Reading the interface between a minibinder and a PTS subunit IIB

The surface this binder covers combines a helix bearing exposed proline and phenylalanine side chains, a neighbouring patch of aromatic residues on beta strands, and a scattering of lysines. It belongs to subunit IIB of a PTS mannose/fructose/sorbose transporter from Bacillota.

Target sequence: MIIHYRVDERVIHGQTTTKLTKETTIHGIIVVDDKIAADPFMKQLYKTTLPESIKVYCFDTEKALKKLPEADASQKNYLVIFKYPTTVAALIERGYRLSSQLNIGPQSVREGSAYIMPMIGLLPEEIQALDIIEQAGTKIILNPQFMTPNYTWKEARTKANLK

Starting minibinder, 78 residues: GYENYVFDIKEFKYEGKKYAVLEAYEKDGEFKDDYFWAIFRKDGDKYVLVADIASGNYSEDEVKFAKKLLKEYFKKYK

Folding the sequences together gives this model.
């Protein structure tokens, strides 16, 4: 089953991923990003970052549409990581539905980003992506460091005074 | 170790020269995911190493060239 969906700009990095793998048994991590899936050097980096007991998969969006339902139905436990929320929205627009809540990790402030909360800045297209995801029925939790309090997208959107 | 992988090698041409990509995938993985182990140039009947992707022993110029080769490989086989 997919036990956790996360958006994290750093994708797989030791502290965040180590915390998630310690809280429950994870058999595999699925990264969904077209650019990462096409880059064997990035794939190699992610595969060497984790214990050999944890399988790492890097899918583009086409493969994810086919394989994420299989991961949902599996007896093995998967963590699914996206680099950007726009990838999640693209999957939803193509008929995929998340089986649980989407957790938003760190997203650096870039040129044109709106400040949402500490460690989370979003571009206009990323804000629209989160709106699309929420409107499709997915609960969104902003929790960049696994700390309390966390916020729903509705709460964070209101606090940041977004239209 | 090597014992947990299935290896496959496929040849292609780039700029008039023959190359090969050595792929691997884990025997006990639930999903197939291509893992590129190495890239070679084929000189006659011999393979000459161009990039050792699995070891991480490569320069920026080797990565840049390897990415050009993999772009052509993807067009043919992916």
């Amino acid at each position: 089953m997919i036990i956790h969906y996360r958006v994290d700009e750093r994708v797989i990095h030791g502290q965040t991923t180590t915390k998630l793998t310690k809280e429950t048994t994870i058999h595999g991590i699925i990264v969904v990003d077209d650019k990462i899936a096409a880059d064997p050097f990035m794939k190699q980096l992610y595969k060497t970052t984790l214990p050999e007991s944890i399988k790492v998969y890097c899918f583009d969006t086409e493969k994810a549409l086919k394989k994420l339902p299989e991961a949902d139905a599996s007896q093995k436990n998967y963590l699914v990581i996206f680099k950007y929320p726009t990838t999640v929205a693209a999957l939803i627009e193509r008929g995929y539905r998340l089986s649980s809540q989407l957790n938003i990790g760190p997203q650096s402030v870039r040129e044109g980003s709106a400040y949402i909360m500490p460690m989370i800045g979003l571009l206009p297209e990323e804000i629209q992506a989160l709106d699309i995801i929420e409107q499709a029925g997915t609960k969104i939790i902003l929790n960049p460091q696994f700390m309390t309090p966390n916020y729903t997208w509705k709460e964070a959107r209101t606090k940041a005074n977004l239209k | 170790g090597y014992e947990n992988y299935v290896f496959d090698i496929k040849e292609f041409k780039y700029e008039g020269k023959k190359y090969a990509v050595l792929e691997a995938y884990e025997k006990d993985g639930e999903f197939k995911d291509d893992y590129f182990w190495a890239i070679f140039r084929k000189d006659g009947d011999k393979y000459v190493l161009v990039a050792d992707i699995a070891s991480g022993n490569y320069s920026e110029d080797e990565v840049k060239f390897a990415k050009k080769l993999l772009k052509e490989y993807f067009k043919k086989y992916k």

All structures and binding changes here are computed predictions, not laboratory measurements.

At the start, the binder's loop around Glu30, Phe31 and Asp33 lies across target Tyr57 and its neighbours. The binder's third strand, the loop after it and its helix surround target Pro40 and Phe41. Each mutant adds one edit to the baseline, meaning the best design so far, and is compared with it.

Phe36Val is predicted to improve binding and is carried forward. Either side chain, on the third strand, rests against target Pro40, but with valine the adjacent binder Tyr35 gains contact with target Lys43 and a hydrogen bond to the target's Val56 backbone. The smaller residue may let the strand settle more closely.

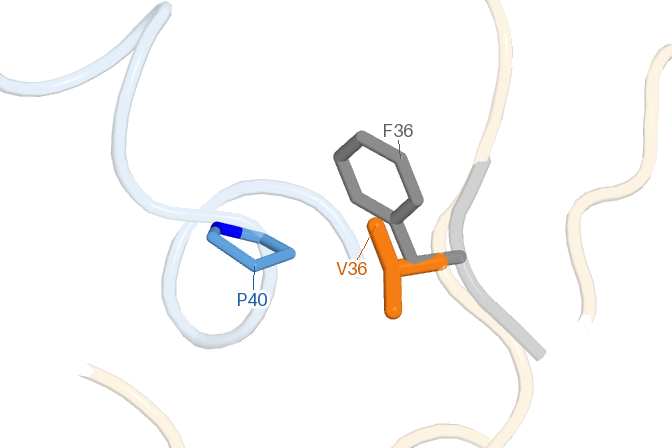
Phe36Val beside target Pro40, with the old side chain in gray, the new one in orange and the target in blue. Only one of the repeated predictions is pictured each time, with dashes for its possible hydrogen bonds; the text goes by what most predictions agree on, which may be fewer bonds.

For Glu30Leu, the computed call is worse. This loop glutamate hydrogen-bonds to target Ser74 and Tyr78, and through its backbone to target Tyr57. Leucine cannot be placed reliably, so its contacts are unknown, though its side chain has no way to form such bonds.

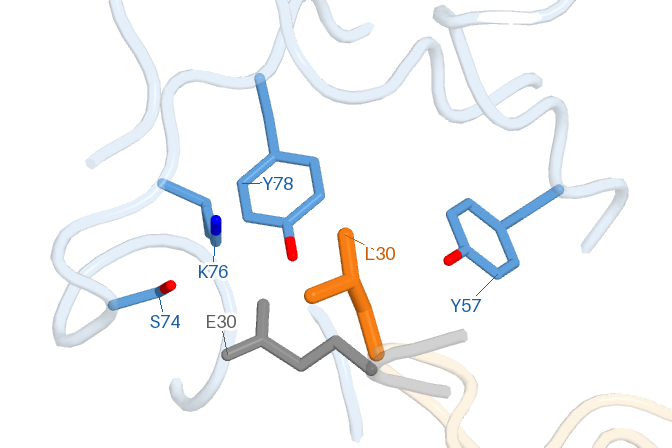
Glu30Leu with target Tyr57, Ser74, Lys76 and Tyr78.

Modelling suggests that Tyr35Asp enhances recognition of the target, and this mutant becomes the baseline. On the third strand, tyrosine lies against target Lys43 and Lys47, whereas aspartate forms salt bridges with them. Matching their charge probably outweighs losing the bond to target Val56 and binder Glu26's bridge to target Lys47. Binder Asp33 also gains a bridge to target Lys63, and binder Ile53 reaches target Pro40.

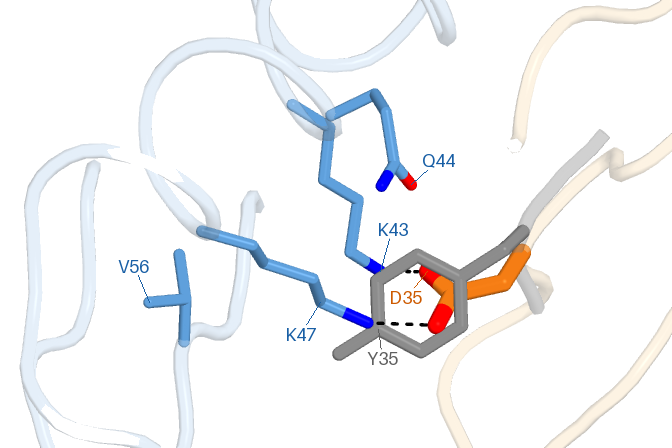
Tyr35Asp with target Lys43, Gln44, Lys47 and Val56.

Introduced into the baseline, Asp35Glu produces no net change in predicted binding. The longer acid keeps the bridges to target Lys43 and Lys47 and adds a hydrogen bond to target Gln44, while binder Ile53 slips off target Pro40. Charge seems to matter more than length here, and aspartate stays.

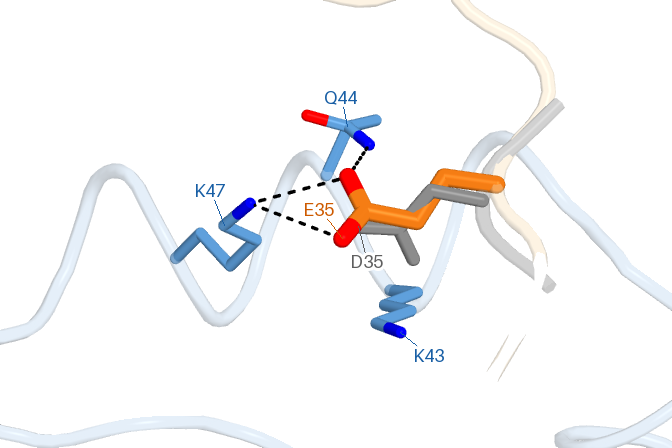
Asp35Glu with target Lys43, Gln44 and Lys47.

Asp33Asn is expected to have no real effect on binding and is not kept. The loop aspartate forms salt bridges with target Lys43 and Lys63. Asparagine gives these up but hydrogen-bonds to the target's Lys43 and Val56 backbone, and binder Glu26 regains its bridge to target Lys47. A neutral polar group of similar size can apparently compensate.

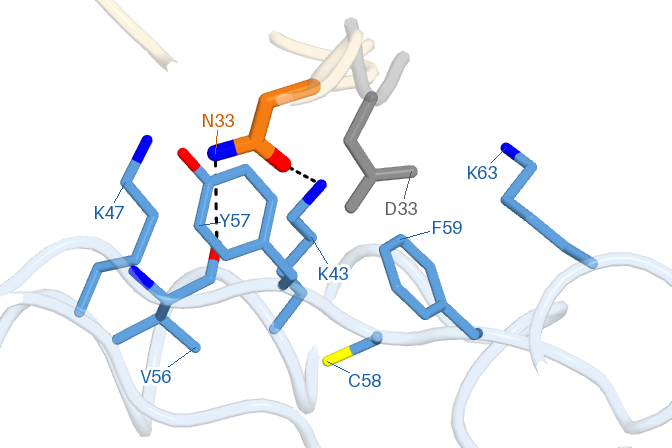
Asp33Asn with target Lys43, Val56, Tyr57, Cys58 and Lys63.

The predicted call on Phe74Tyr is better, so it joins the baseline. In the binder's helix, phenylalanine only grazes target Ala38, while tyrosine sits against it. The added hydroxyl may extend the ring just far enough to close a gap.

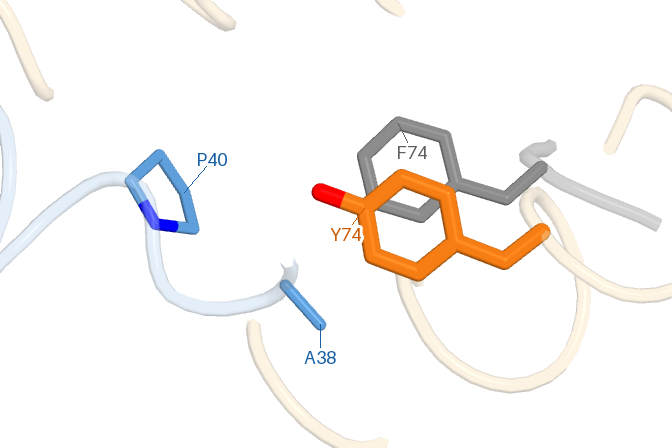
Phe74Tyr with target Ala38 and Pro40.

The calculations suggest that Asp34Thr leaves recognition about the same, and the baseline stands. This loop aspartate hardly reaches target Lys43, and threonine finds no lasting partner, which may explain the indifference. Nearby, the loop loses hydrogen bonds to target Tyr57 and Cys58 while binder Phe31 picks up target Ile30.

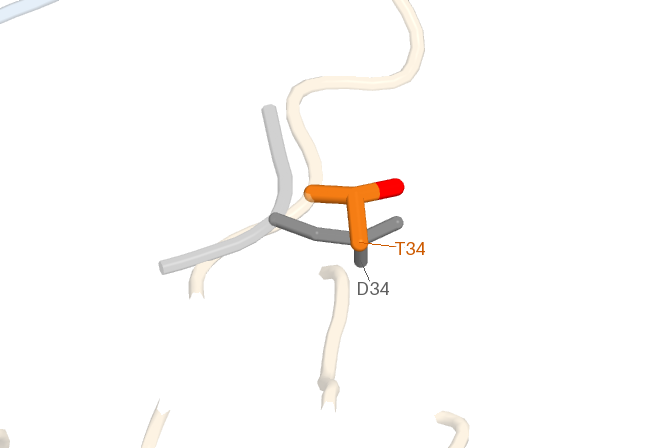
Asp34Thr, with no target residue near enough to be drawn.

Placed in the baseline, Lys67Val produces a large loss in predicted binding. From the binder's helix, lysine pairs with target Asp39 and lays its chain against target Phe41. Valine, uncharged and probably too short, holds neither, and binder Asp35 also loses its bridge to target Lys43.

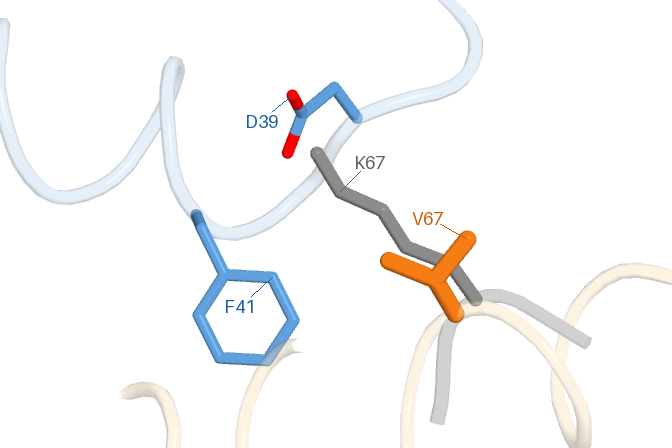
Binder edit Lys67Val with target Asp39 and Phe41.

Phe31Ile is predicted to weaken binding. The loop phenylalanine nestles among the target's Tyr57, Phe59, Lys67, Glu70, Ala71 and Tyr78. Isoleucine keeps all but Glu70, and its binder neighbours shift, with Glu30 losing its backbone bond to target Tyr57. A flat ring likely fills this aromatic pocket better than a branched chain.

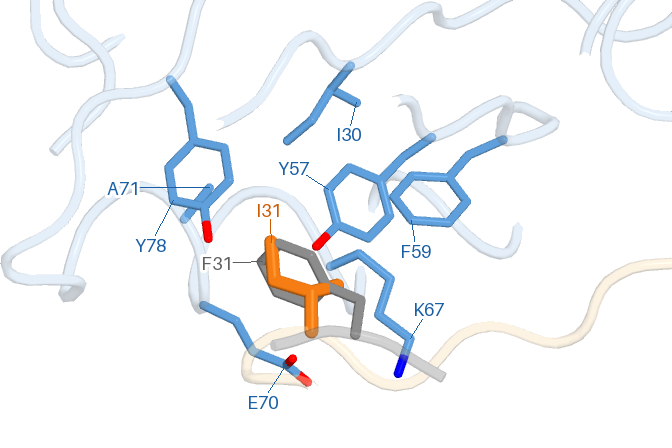
Phe31Ile with target Tyr57, Phe59, Lys67, Glu70, Ala71 and Tyr78.

For Val36Pro, the computed call is far worse. Proline touches target Pro40 just as valine does, so the contacts do not explain the drop. Its constrained backbone and missing amide hydrogen may disturb the binder's third strand.

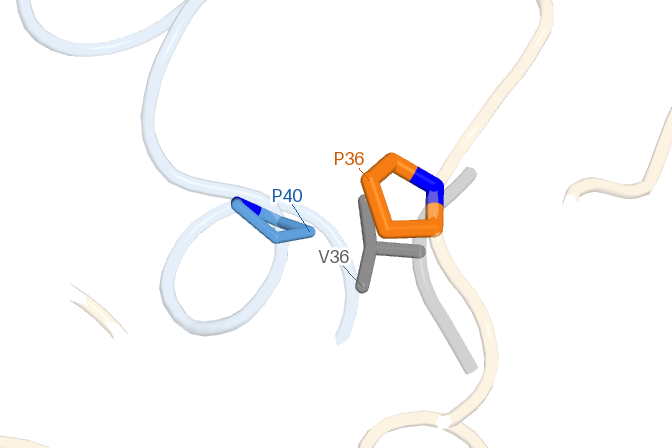
Val36Pro with target Pro40.

Modelling suggests that Asp33Trp hinders recognition. Aspartate bridges to target Lys43 and Lys63, bonds to the target's Cys58 backbone and lies against target Tyr57 and Phe59. Tryptophan merely leans on Lys43. Unlike asparagine, it supplies no replacement hydrogen bonds, and it may be too bulky for the site.

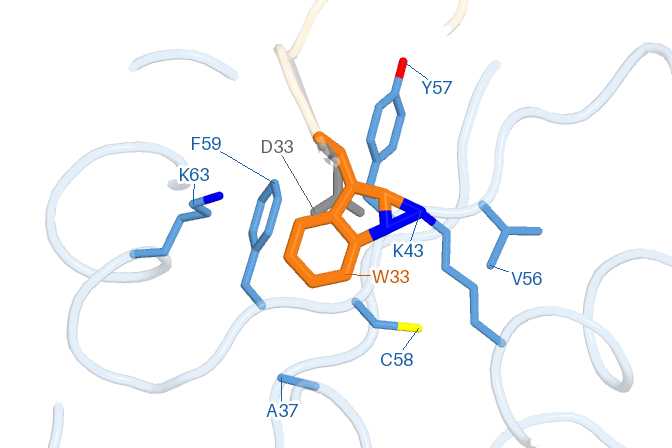
Asp33Trp with target Lys43, Tyr57, Cys58, Phe59 and Lys63.

Introduced into the baseline, Lys67Tyr gives no net change in modelled binding, and lysine stays. Tyrosine replaces the salt bridge to target Asp39 with a hydrogen bond and still covers target Phe41, while binder Tyr74 gains a bond to the target's Ala38 backbone. Set beside valine, this implies that reach and a polar tip count for more than charge.

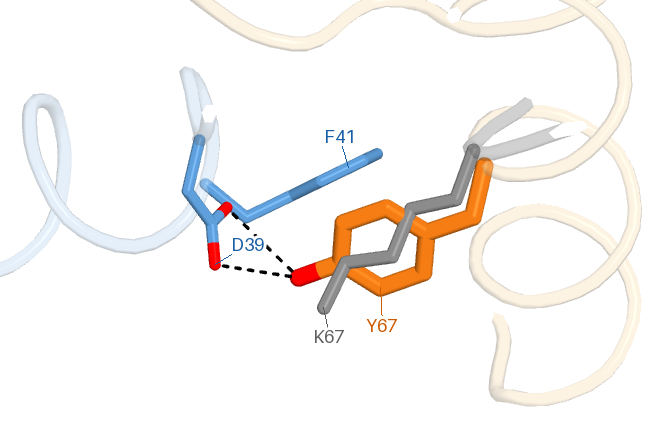
Binder edit Lys67Tyr with target Asp39 and Phe41.

Ile53Leu is expected to weaken binding. Either isomer, in the loop before the binder's helix, contacts target Pro40 and Phe41, and binder Val36 even gains a backbone bond to target Gln44. The contacts leave the loss unexplained, though moving the side chain's branch point could spoil the fit.

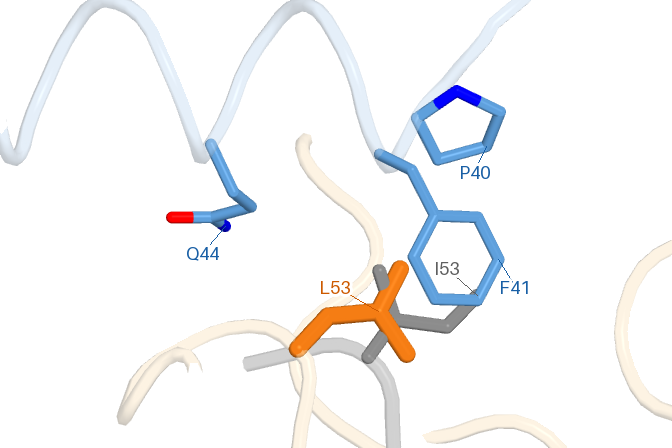
Ile53Leu with target Pro40, Phe41 and Gln44.

The predicted call on Glu30Ile is far worse. Glutamate's hydrogen bonds to target Tyr57, Ser74 and Tyr78 disappear, and isoleucine only skims the surface. Binder Asp33 also lets go of the target's Cys58 backbone. As with leucine, a hydrocarbon seems a poor partner for the target's hydroxyl groups.

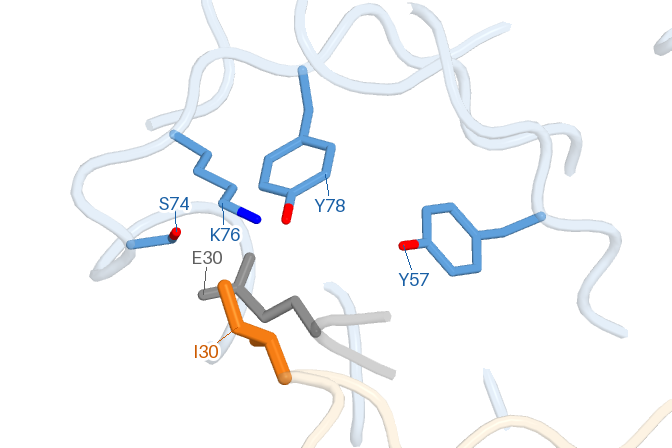
Glu30Ile with target Tyr57, Ser74, Lys76 and Tyr78.

The calculations suggest that Glu30Lys greatly hinders recognition. Although long and polar, lysine loses the same hydrogen bonds and makes only glancing contact with target Glu70, Ser74 and Tyr78. What leucine, isoleucine and lysine all lack is a side-chain hydrogen-bond acceptor, which is plausibly what this position needs.

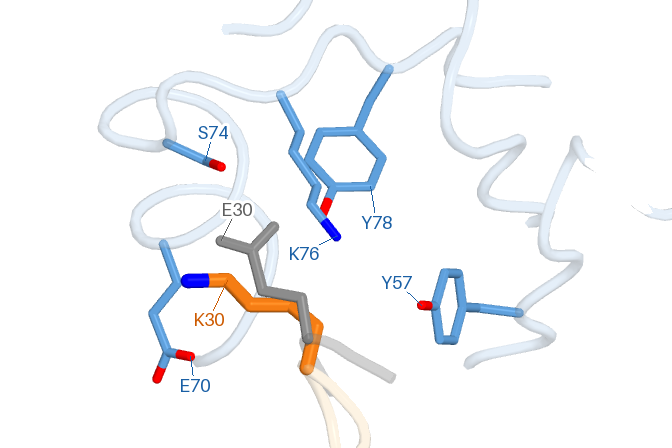
Glu30Lys with target Tyr57, Glu70, Ser74, Lys76 and Tyr78.

Placed in the baseline, Asp33Met produces a loss in computed binding. Methionine fits against target Lys43, Tyr57 and Cys58 but makes none of aspartate's salt bridges or hydrogen bonds. Together with asparagine and tryptophan, it suggests that packing alone cannot replace polar bonding here.

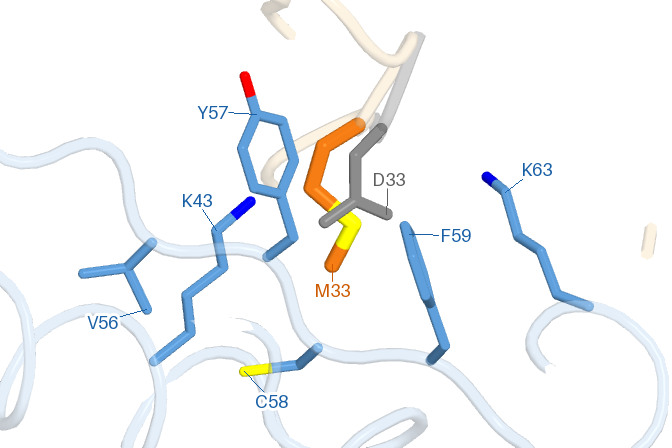
Asp33Met with target Lys43, Tyr57, Cys58 and Lys63.

Gly29Asp is predicted to improve binding and is carried forward. The loop glycine scarcely meets target Tyr57, whereas aspartate rests on it, hydrogen-bonds to it and forms a salt bridge with target Lys55. Binder Phe31 also reaches target Ile30. These gains appear to outweigh the loop's lost backbone-mediated bonds to target Tyr57, Cys58 and Lys63.

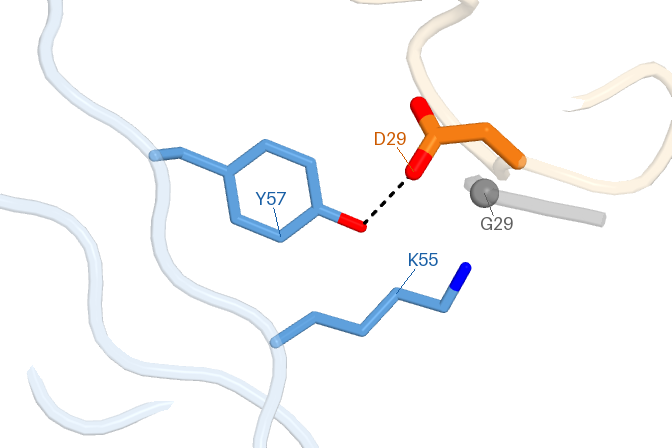
Gly29Asp with target Lys55 and Tyr57.

For Ile53Val, the computed call is no real difference, so isoleucine stays. Valine preserves the contacts with target Pro40 and Phe41. It branches at the beta carbon, like isoleucine and unlike leucine, which hints that shape matters more than size at this position.

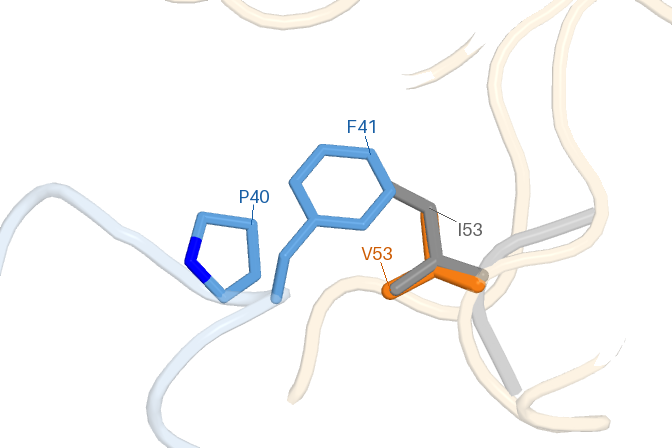
Ile53Val with target Pro40 and Phe41.

The best design overall carries Gly29Asp, Tyr35Asp, Phe36Val and Phe74Tyr. It is predicted to bind far better than the start, and its interface is modelled with confidence.

Final sequence: GYENYVFDIKEFKYEGKKYAVLEAYEKDDEFKDDDVWAIFRKDGDKYVLVADIASGNYSEDEVKFAKKLLKEYYKKYK

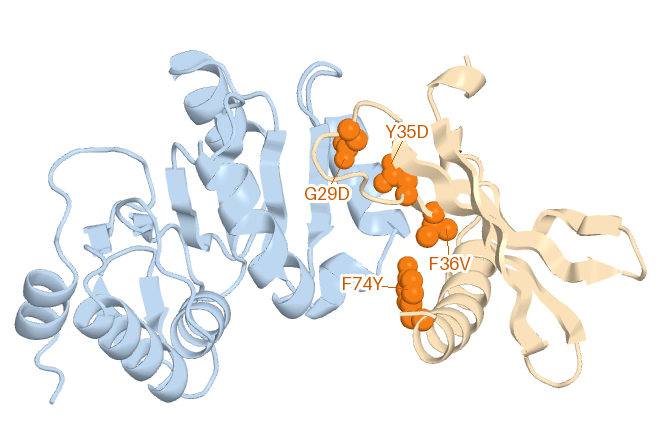
The final complex, with the target in pale blue, the binder in pale orange and the side chains that differ from the start as orange spheres.

Against this target, the predictions favor acids facing the lysines: binder Asp29 joins Glu26 at target Lys55, and either acid at binder position 35 suits target Lys43 and Lys47. In the binder's loop, they favor glutamate at 30 to bond with target Ser74 and Tyr78, phenylalanine at 31 to fill the aromatic pocket, and a small polar residue, aspartate or asparagine, at 33.

Around target Pro40 and Phe41, they favor compact beta-branched side chains, valine at binder position 36 and isoleucine or valine at 53, alongside the unvaried binder residues Tyr58, Val63, Ala66 and Leu70. The binder's helix does best with a long, polar-tipped residue at 67 spanning target Asp39 and Phe41, and tyrosine at 74 against target Ala38. The choices to avoid most, by these predictions, are isoleucine or lysine at 30, proline at 36 and valine at 67, followed by leucine at 30 or 53, isoleucine at 31 and large hydrophobic residues at 33.